# Editing an antibody Fv against a putative NaeI very short patch repair endonuclease

Target, from Actinomycetes (possibly a single domain): MRGQARQDTAPEMALRRLLHARGKRYRVGWPVPGLARRKLDIAFTRIRVGVNVHGCFWHGCPIHATWPAANATWWRQKIEANKARDKATRAHLEDVGWTLVEVWEHEVPEDALARVLAALETASRT

Starting Fv, with each chain numbered sequentially: VH: EVKLEESGGGLVQPGGSMKLSCVASGFDFDDFIMNWVRQSPEKGLEWVAEIWRHDDRVVTYYAESVKGRFTISSDKSKRSVYLQMNNLRAEDTGIYFCSLILGGFMYWGQGTLVTVSS VL: QAVVTQESALTTSPGETVTLTCRSSTGAITEYNLLNWVQEKPDHLFTGLIGGVTNRMPGVPARFSGSLIGDKAALTITGAQTDDEAIYFCALLLSSHWVFGGGTKLTVL

Modelled complex:
Amino acid sequence: MRGQARQDTAPEMALRRLLHARGKRYRVGWPVPGLARRKLDIAFTRIRVGVNVHGCFWHGCPIHATWPAANATWWRQKIEANKARDKATRAHLEDVGWTLVEVWEHEVPEDALARVLAALETASRT
Amino acid sequence: EVKLEESGGGLVQPGGSMKLSCVASGFDFDDFIMNWVRQSPEKGLEWVAEIWRHDDRVVTYYAESVKGRFTISSDKSKRSVYLQMNNLRAEDTGIYFCSLILGGFMYWGQGTLVTVSS
Amino acid sequence: QAVVTQESALTTSPGETVTLTCRSSTGAITEYNLLNWVQEKPDHLFTGLIGGVTNRMPGVPARFSGSLIGDKAALTITGAQTDDEAIYFCALLLSSHWVFGGGTKLTVL
Repeated sequence: MRGQARQDTAPEMALRRLLHARGKRYRVGWPVPGLARRKLDIAFTRIRVGVNVHGCFWHGCPIHATWPAANATWWRQKIEANKARDKATRAHLEDVGWTLVEVWEHEVPEDALARVLAALETASRT
Repeated sequence: EVKLEESGGGLVQPGGSMKLSCVASGFDFDDFIMNWVRQSPEKGLEWVAEIWRHDDRVVTYYAESVKGRFTISSDKSKRSVYLQMNNLRAEDTGIYFCSLILGGFMYWGQGTLVTVSS
Repeated sequence: QAVVTQESALTTSPGETVTLTCRSSTGAITEYNLLNWVQEKPDHLFTGLIGGVTNRMPGVPARFSGSLIGDKAALTITGAQTDDEAIYFCALLLSSHWVFGGGTKLTVL
């Protein structure tokens, strides 16, 4: 299900602004090739680079992930399912010739930008 | 060719209001980052506000020193970006430039002088 | 508060090579930062020179180049001309705002 809350989050918007300021043109909410129910937050379709920005809670950030002690088994199962989905999406994109950059919401936007720009540079060299 | 022309500056008393305009041409007015930057002898160049238009969405950012007093906006039909300045202070005195970020480069207008003085 | 620091003044002569530098209090400037060099000439005439640390704007003379020297960004003028006498600013885009340096007054005698 597409939710507006997934698109235009504050961390995503900060990264998108920096990309735009660097003169980069991209698509937003682009369907993952071959997995139409999944989306890339940011896509450079000509050179096949995608970027996903993960919230620390729902995607199990190794540094910041926590869940309530109450119903801990239920919460763990939800987060583990999201992590498995993220891993499957990454593997699929690699299989179909896409580069995926995954960014945590806690990352400094300038550091995330540097990783994205490096991926764009590498993808453009083929 | 990018052209940026600021207008609307002048003399205003403290506590007053003023609206600056920047008329822009030579680029896609659906997809741009525009800034207001001011220059004063005391502070040099100081970023004031930014408007980012991406398709039909508009996002704005403000320097802490002007938040709540200044509003940046755009009008696509007039190819214009505006800065509404309210509750002006002496510290707001300066030459105000609109600046475009395009393709990673900065383009500048010629500026408009704002003087806040009794 | 992020601070961008530049030399306040430099003097050179026609035909000489001069290098202006720009340092950020937030850390090393890298090739992935959005850092611009801007020239100011009399009566507040601002012209962009360099974007993305190293990329020369179209129409800017080839004697202007941007680079990194250690943790700093650098603007080099190779073969300075008398009309290069100006104030040169660097501008750094951080995640929420732009920060300008204090400017370097370049005198060409």

All structures and binding outcomes here are computed, and none has been tested by experiment.

## Light-chain loops facing target Arg17 to Arg22

The first step edits the starting design, which serves as the template, with heavy Glu50Thr and light Leu34Trp. Glu50 forms a salt bridge with target Arg17, and Leu34 rests against target Ala21 and Arg22. Set against the template, the variant is predicted to bind far more weakly. No reliable pose emerges. Threonine cannot pair with a charge, and tryptophan may be too bulky, so either edit could be responsible.

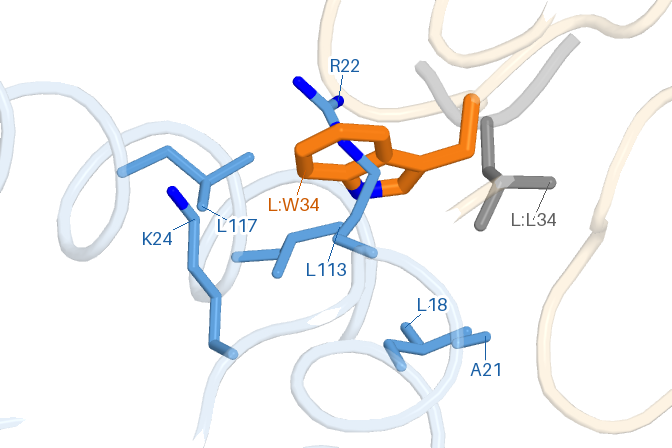
Light Leu34Trp is overlaid near target Leu18, Ala21 and Arg22, with the old side chain gray, the new one orange and the target blue. Here and below, any dashes link polar atoms that lie close in one sampled model; the discussion ignores those that don't recur across predictions.

Step 2 combines light Leu93Ile and Leu94Gly. Leu93 touches target Leu18, while the backbone of Leu94 hydrogen-bonds to target Arg17. Under these edits, predicted affinity drops sharply. The binding position becomes uncertain, perhaps because isoleucine branches closer to the backbone or because glycine loosens the loop.

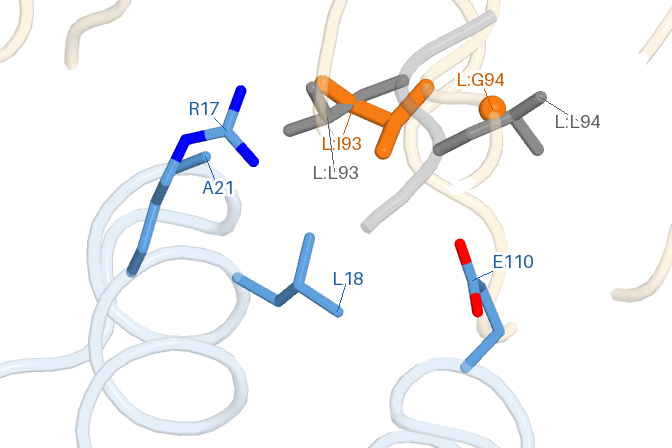
Light Leu93Ile and Leu94Gly are overlaid beside target Arg17 and Leu18.

Step 3 introduces heavy Gly104Tyr and light Ser95Arg. Gly104 grazes target Ala21 to Gly23, and Ser95 lies against target Pro109, with backbone hydrogen bonds involving target Arg17 and Glu110. The variant is expected to fall well short of the template in binding. It has no dependable pose, and both edits put large side chains where space may be scarce.

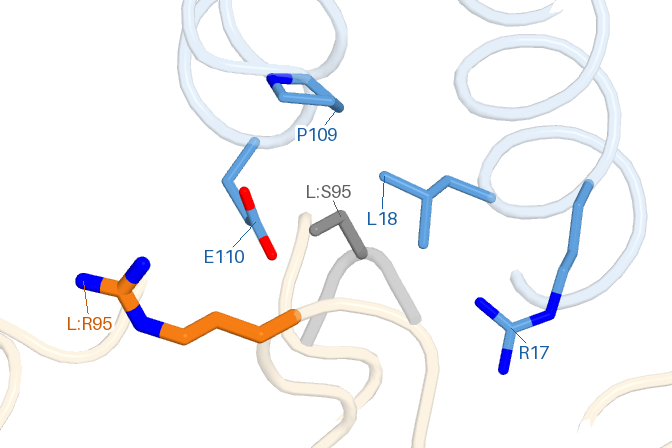
Light Ser95Arg is overlaid near target Arg17, Pro109 and Glu110.

Step 4 again places light Leu34Trp against target Ala21 and Arg22, now with light Ser96Thr, where the serine only brushes target Arg17. The variant loses heavily on predicted affinity. The complex is again unresolved, this time with heavy Glu50 intact, which casts suspicion on the tryptophan.

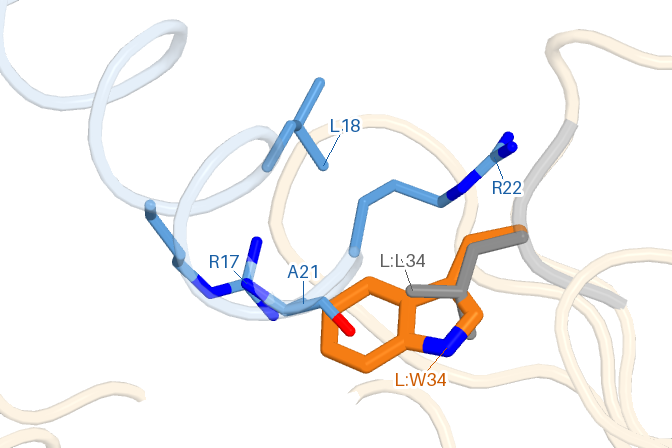
Light Leu34Trp is overlaid beside target Ala21 and Arg22.

Step 5 pairs heavy Arg53Lys, at a position without lasting target contact, with light Leu93Ile, next to target Leu18. The predicted result is a large loss of affinity. No convincing pose is found. Isoleucine is common to steps 2 and 5, suggesting that shape matters here as well as hydrophobicity.

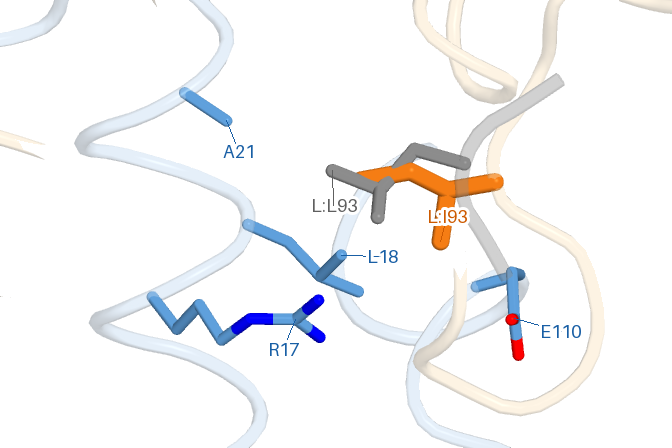
Light Leu93Ile is overlaid next to target Leu18.

## Light-chain loops and the helix beginning at target Pro109

Step 6 makes heavy Ile101Met and light Ser96Tyr. Ile101 contacts target Ala21, while Ser96 hardly reaches target Arg17. Introduced together, the edits improve predicted affinity, and the variant becomes the template. Met101 keeps the Ala21 contact, Tyr96 settles against target Ala14 and Pro109, and light Ser95 gains a hydrogen bond to target Glu110. The ring plausibly covers nonpolar surface beyond serine's reach, although methionine may also contribute.

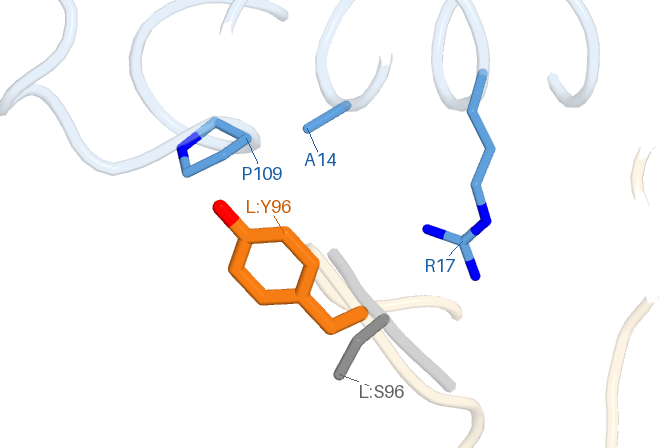
Light Ser96Tyr is shown with target Ala14, Arg17 and Pro109.

Step 7 tries light Gly52Pro and Leu93Phe. Gly52 skims target Arg22, and Leu93 now touches both target Arg17 and Leu18. Compared with the new template, predicted binding is far inferior. The Fv cannot be placed with confidence. Proline may strain its loop, or phenylalanine may fit poorly in leucine's space.

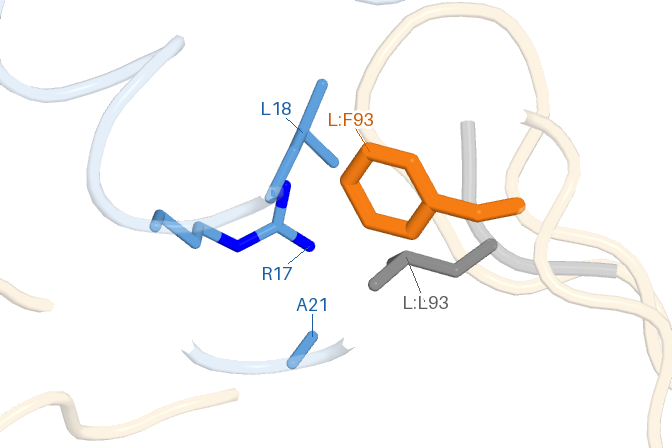
Light Leu93Phe is overlaid near target Arg17, Leu18 and Ala21.

Step 8 brings in light Leu34Met and Ser95Asp. Leu34 nestles among target Leu18, Ala21, Arg22 and Leu113, and Ser95 hydrogen-bonds to target Glu110. Computed affinity moves steeply downward. No stable arrangement is predicted. Aspartate would probably repel Glu110, and methionine may not reproduce leucine's branched fit.

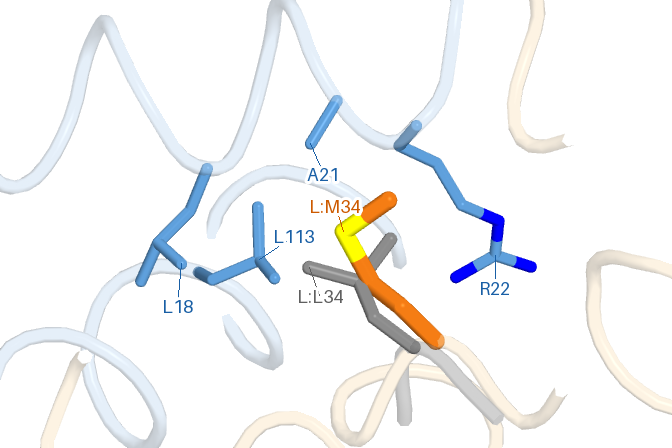
Light Leu34Met is overlaid among target Leu18, Ala21, Arg22 and Leu113.

Step 9 joins heavy Phe32Asn with light Tyr32Arg. Phe32 is marginally in contact with target His20. Tyr32 lies on target Ala114, Leu117 and Ala118, hydrogen-bonds to target Glu121, and makes a backbone hydrogen bond with target Arg22. The variant is expected to bind much less well than the template. Yet Arg32 keeps the packing and backbone bond and forms a salt bridge with Glu121, Asn32 still grazes His20, and new contacts appear elsewhere. The contacts do not explain this loss.

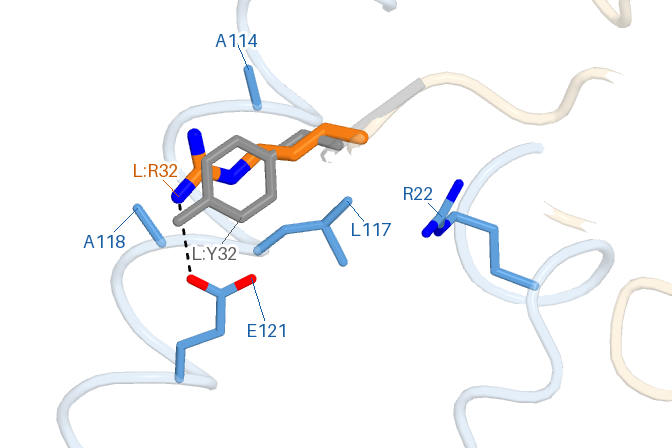
Light Tyr32Arg is shown with target Ala114, Leu117 and Glu121.

Step 10 combines heavy Gly104Asp, at the edge of target Ala21 to Gly23, with light Leu34Gly and Leu93Tyr, whose leucines both touch target Leu18. The variant loses by a wide margin on predicted affinity. Its pose is undetermined. Removing one leucine's side chain and enlarging the other probably spoils their packing, while aspartate may crowd the heavy loop.

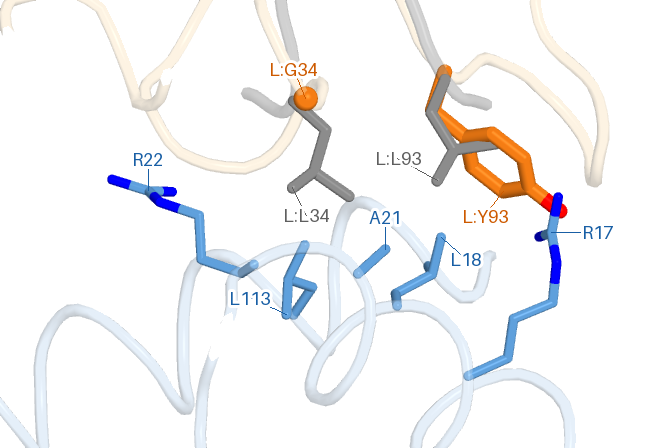
Light Leu93Tyr and Leu34Gly are overlaid around target Leu18 and Ala21.

Step 11 makes light Gly52Val, on the fringe of target Arg22, and light Ser95Gly, at the hydrogen bond to target Glu110. A large affinity loss is predicted. No trustworthy pose results. Glycine lacks serine's hydroxyl, and valine, like proline earlier, may not suit a backbone shaped around glycine.

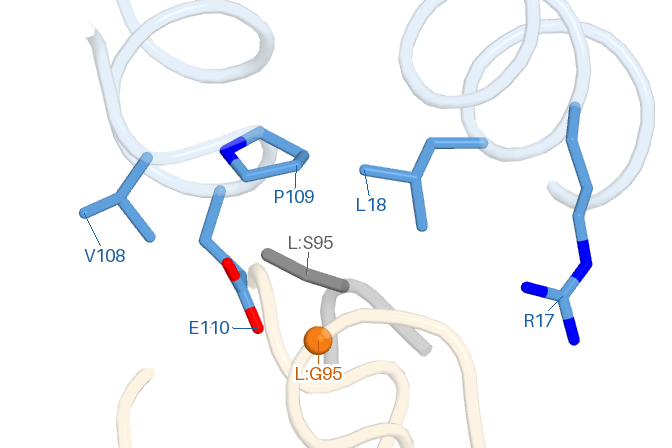
Light Ser95Gly is shown with target Arg17, Pro109 and Glu110.

## The second heavy-chain loop and the surface around target Met13

Step 12 introduces heavy Trp52Phe with light Asn33Leu and Val53Thr. Trp52 covers target Met13, Arg16 and Arg17, Asn33 just reaches target Arg22, and Val53 makes no persistent contact. The edits give an improved predicted affinity and are carried into the template.

Phe52 retains tryptophan's contacts and also meets target His20. Leu33 makes a backbone hydrogen bond with Arg22, while Thr53 stays off the target. Heavy His54 gains a backbone hydrogen bond with Arg16 and contact with target Tyr26, and heavy Asp55 reaches target Val28, although light Tyr32 loses Ala118 and Glu121. The smaller ring may let the heavy loop sit closer, but no edit is tested alone.

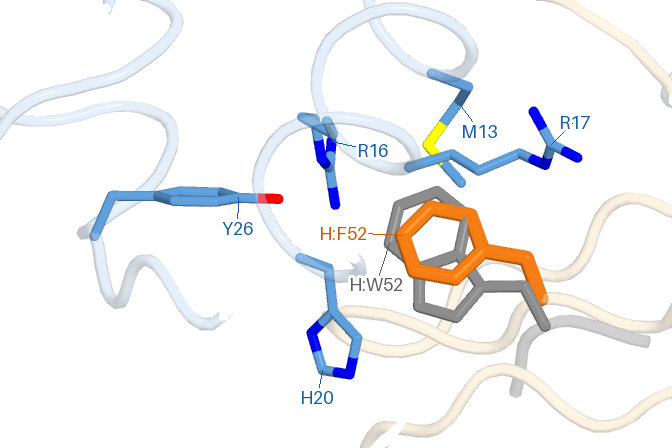
Heavy Trp52Phe is shown against target Met13, Arg16, Arg17 and His20.

Step 13 tries heavy Arg57Pro and light Tyr32Ser. Arg57 leans on target Met13, and Tyr32 on target Ala114 and Leu117. Set against the template, predicted binding is inferior. Pro57 scarcely reaches Met13, and Ser32 keeps only Ala114. Heavy Asp55 also loses target Val28, and light Leu34 loses target Leu18. The shorter side chains probably leave nonpolar surface uncovered.

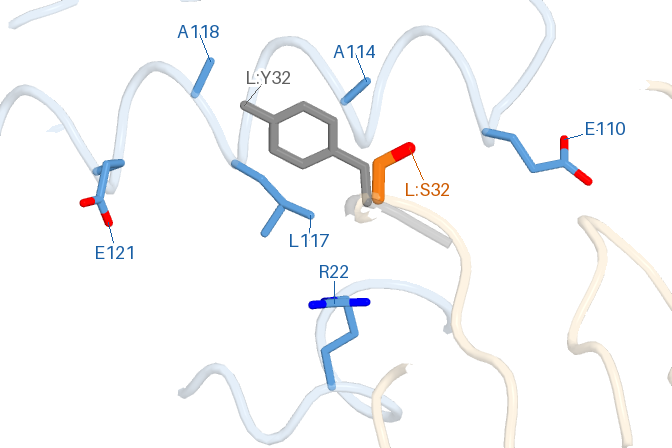
Light Tyr32Ser is shown near target Ala114 and Leu117.

Step 14 makes heavy Ile33Thr, His54Trp and Gly104Tyr. Ile33 contacts target Arg17, His20 and Ala21, His54 hydrogen-bonds to target Arg16 and touches target Tyr26, and Gly104 borders Ala21. Under these edits, modelled affinity falls greatly. The pose is unreliable. Threonine offers less nonpolar surface, tryptophan may disrupt histidine's bonding, and tyrosine may again lack room.

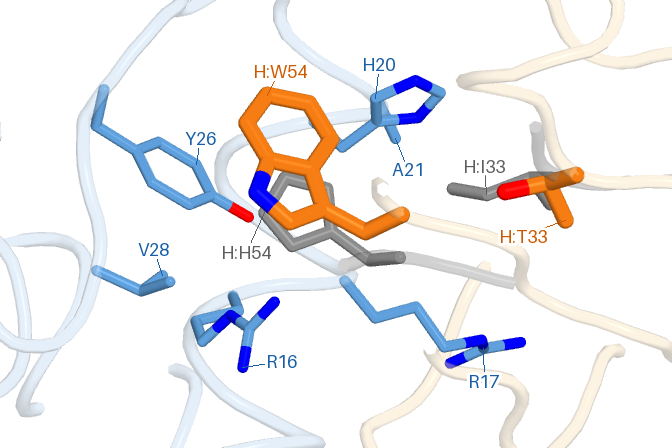
Heavy His54Trp and Ile33Thr are shown with target Arg16, His20 and Tyr26.

Step 15 combines heavy Val59Arg, where valine touches target Met13, with light Ser95Gly and Tyr96Gly, whose original residues flank target Pro109. The variant is expected to fall far below the template in binding. No clear binding mode remains. The glycines discard the hydroxyl near target Glu110 and the ring over target Ala14, and the added charge may be unwelcome on an arginine-rich helix.

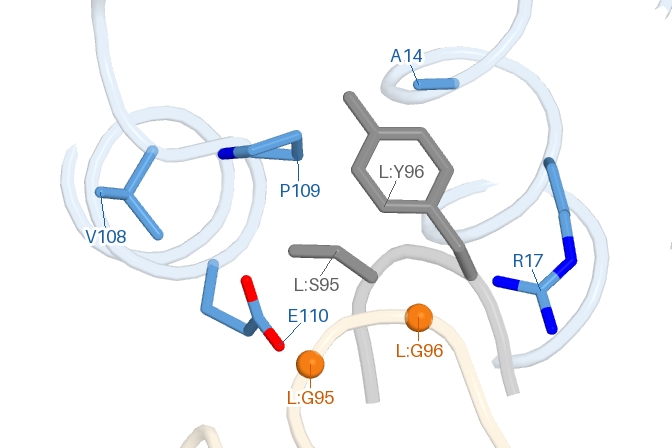
Light Ser95Gly and Tyr96Gly are overlaid near target Ala14, Pro109 and Glu110.

## The third heavy-chain loop and the rim of the interface

Step 16 pairs heavy Asp56Gly, which has no regular target partner, with heavy Gly103Asn, where glycine grazes target Gly23. The variant wins on predicted affinity and becomes the template. Gly56 remains out of contact, and Asn103 only brushes target Ala21 to Gly23. Light Leu33 loses its backbone bond with target Arg22, and light Leu34 its contact with target Leu18. These contacts do not account for the gain, which might instead reflect loop conformation.

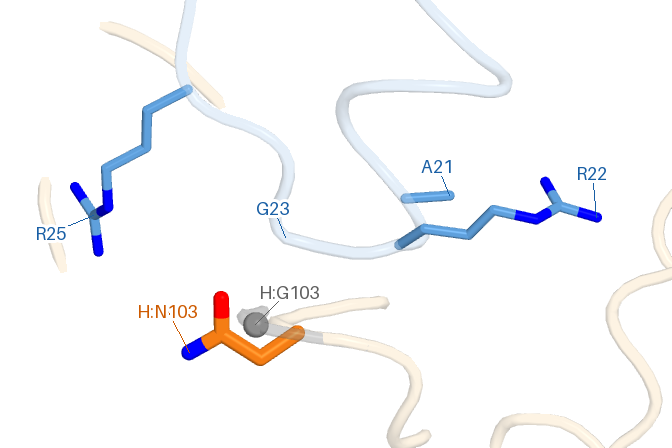
Heavy Gly103Asn is shown beside target Ala21, Arg22 and Gly23.

Step 17 makes heavy Leu102Tyr and light Trp98Ser, whose original residues lightly touch target Ala21 and Arg17, respectively. The prediction is approximate parity in affinity, so the template stays. Tyr102 has no sustained contact and Ser98 still skims Arg17, suggesting that both positions are peripheral.

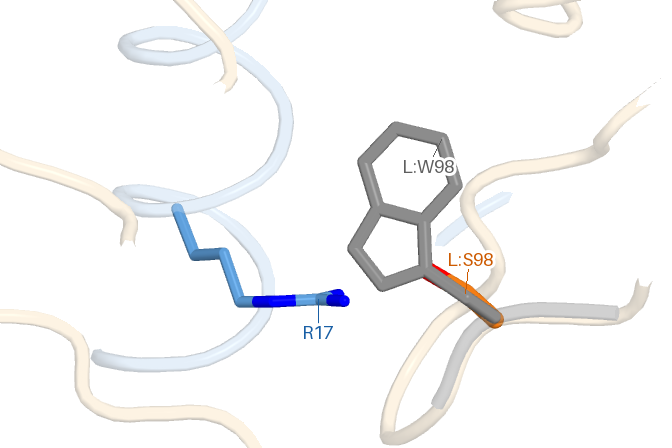
Light Trp98Ser is shown with target Arg17.

## What the target asks of a binder

The best design is that of step 16. It carries heavy Trp52Phe, Asp56Gly, Ile101Met and Gly103Asn, with light Asn33Leu, Val53Thr and Ser96Tyr. It has a confidently modelled interface and is predicted to bind far better than the starting Fv.

Final sequence: VH: EVKLEESGGGLVQPGGSMKLSCVASGFDFDDFIMNWVRQSPEKGLEWVAEIFRHDGRVVTYYAESVKGRFTISSDKSKRSVYLQMNNLRAEDTGIYFCSLMLNGFMYWGQGTLVTVSS VL: QAVVTQESALTTSPGETVTLTCRSSTGAITEYLLLNWVQEKPDHLFTGLIGGTTNRMPGVPARFSGSLIGDKAALTITGAQTDDEAIYFCALLLSYHWVFGGGTKLTVL

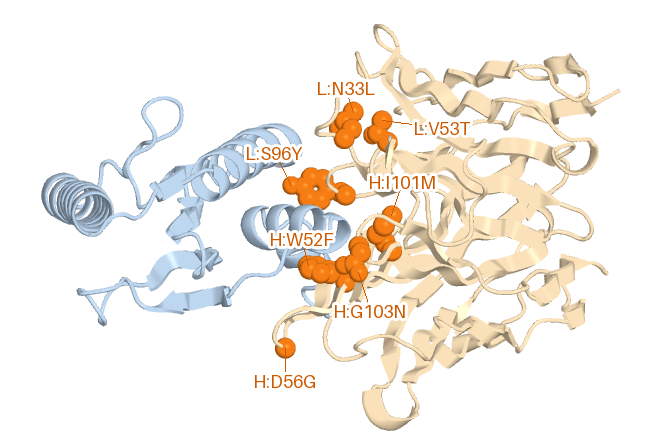
The final complex has the target in pale blue, the binder in pale orange and the side chains that differ from the start as orange spheres.

The predictions favor close coverage of the target helix from Met13 to Arg22. Target Arg17 is central, pairing with the acid at heavy Glu50 and hydrogen-bonding with the backbone at light 94 and 95. Heavy Phe52, Ile33, Val59 and Met101 supply nonpolar packing along the helix, while heavy His54 bonds to target Arg16. On the light chain, the favored residues are leucines at 34 and 93, serine at 95 for target Glu110, and tyrosines at 96 and 32 over the target's Ala14–Pro109 and Ala114–Leu117 patches.

Because edits always came in groups, individual preferences remain inferences. Still, every variant that replaced light Leu34, Leu93, Ser95 or Gly52, or heavy Gly104, lost heavily in predicted affinity. The glycine at heavy 104 forms a backbone hydrogen bond with target Ala21 in the final model and probably leaves little room for a side chain. The predictions favor leaving these positions intact, avoiding added bulk or charge there, and exploring the rim of the interface instead.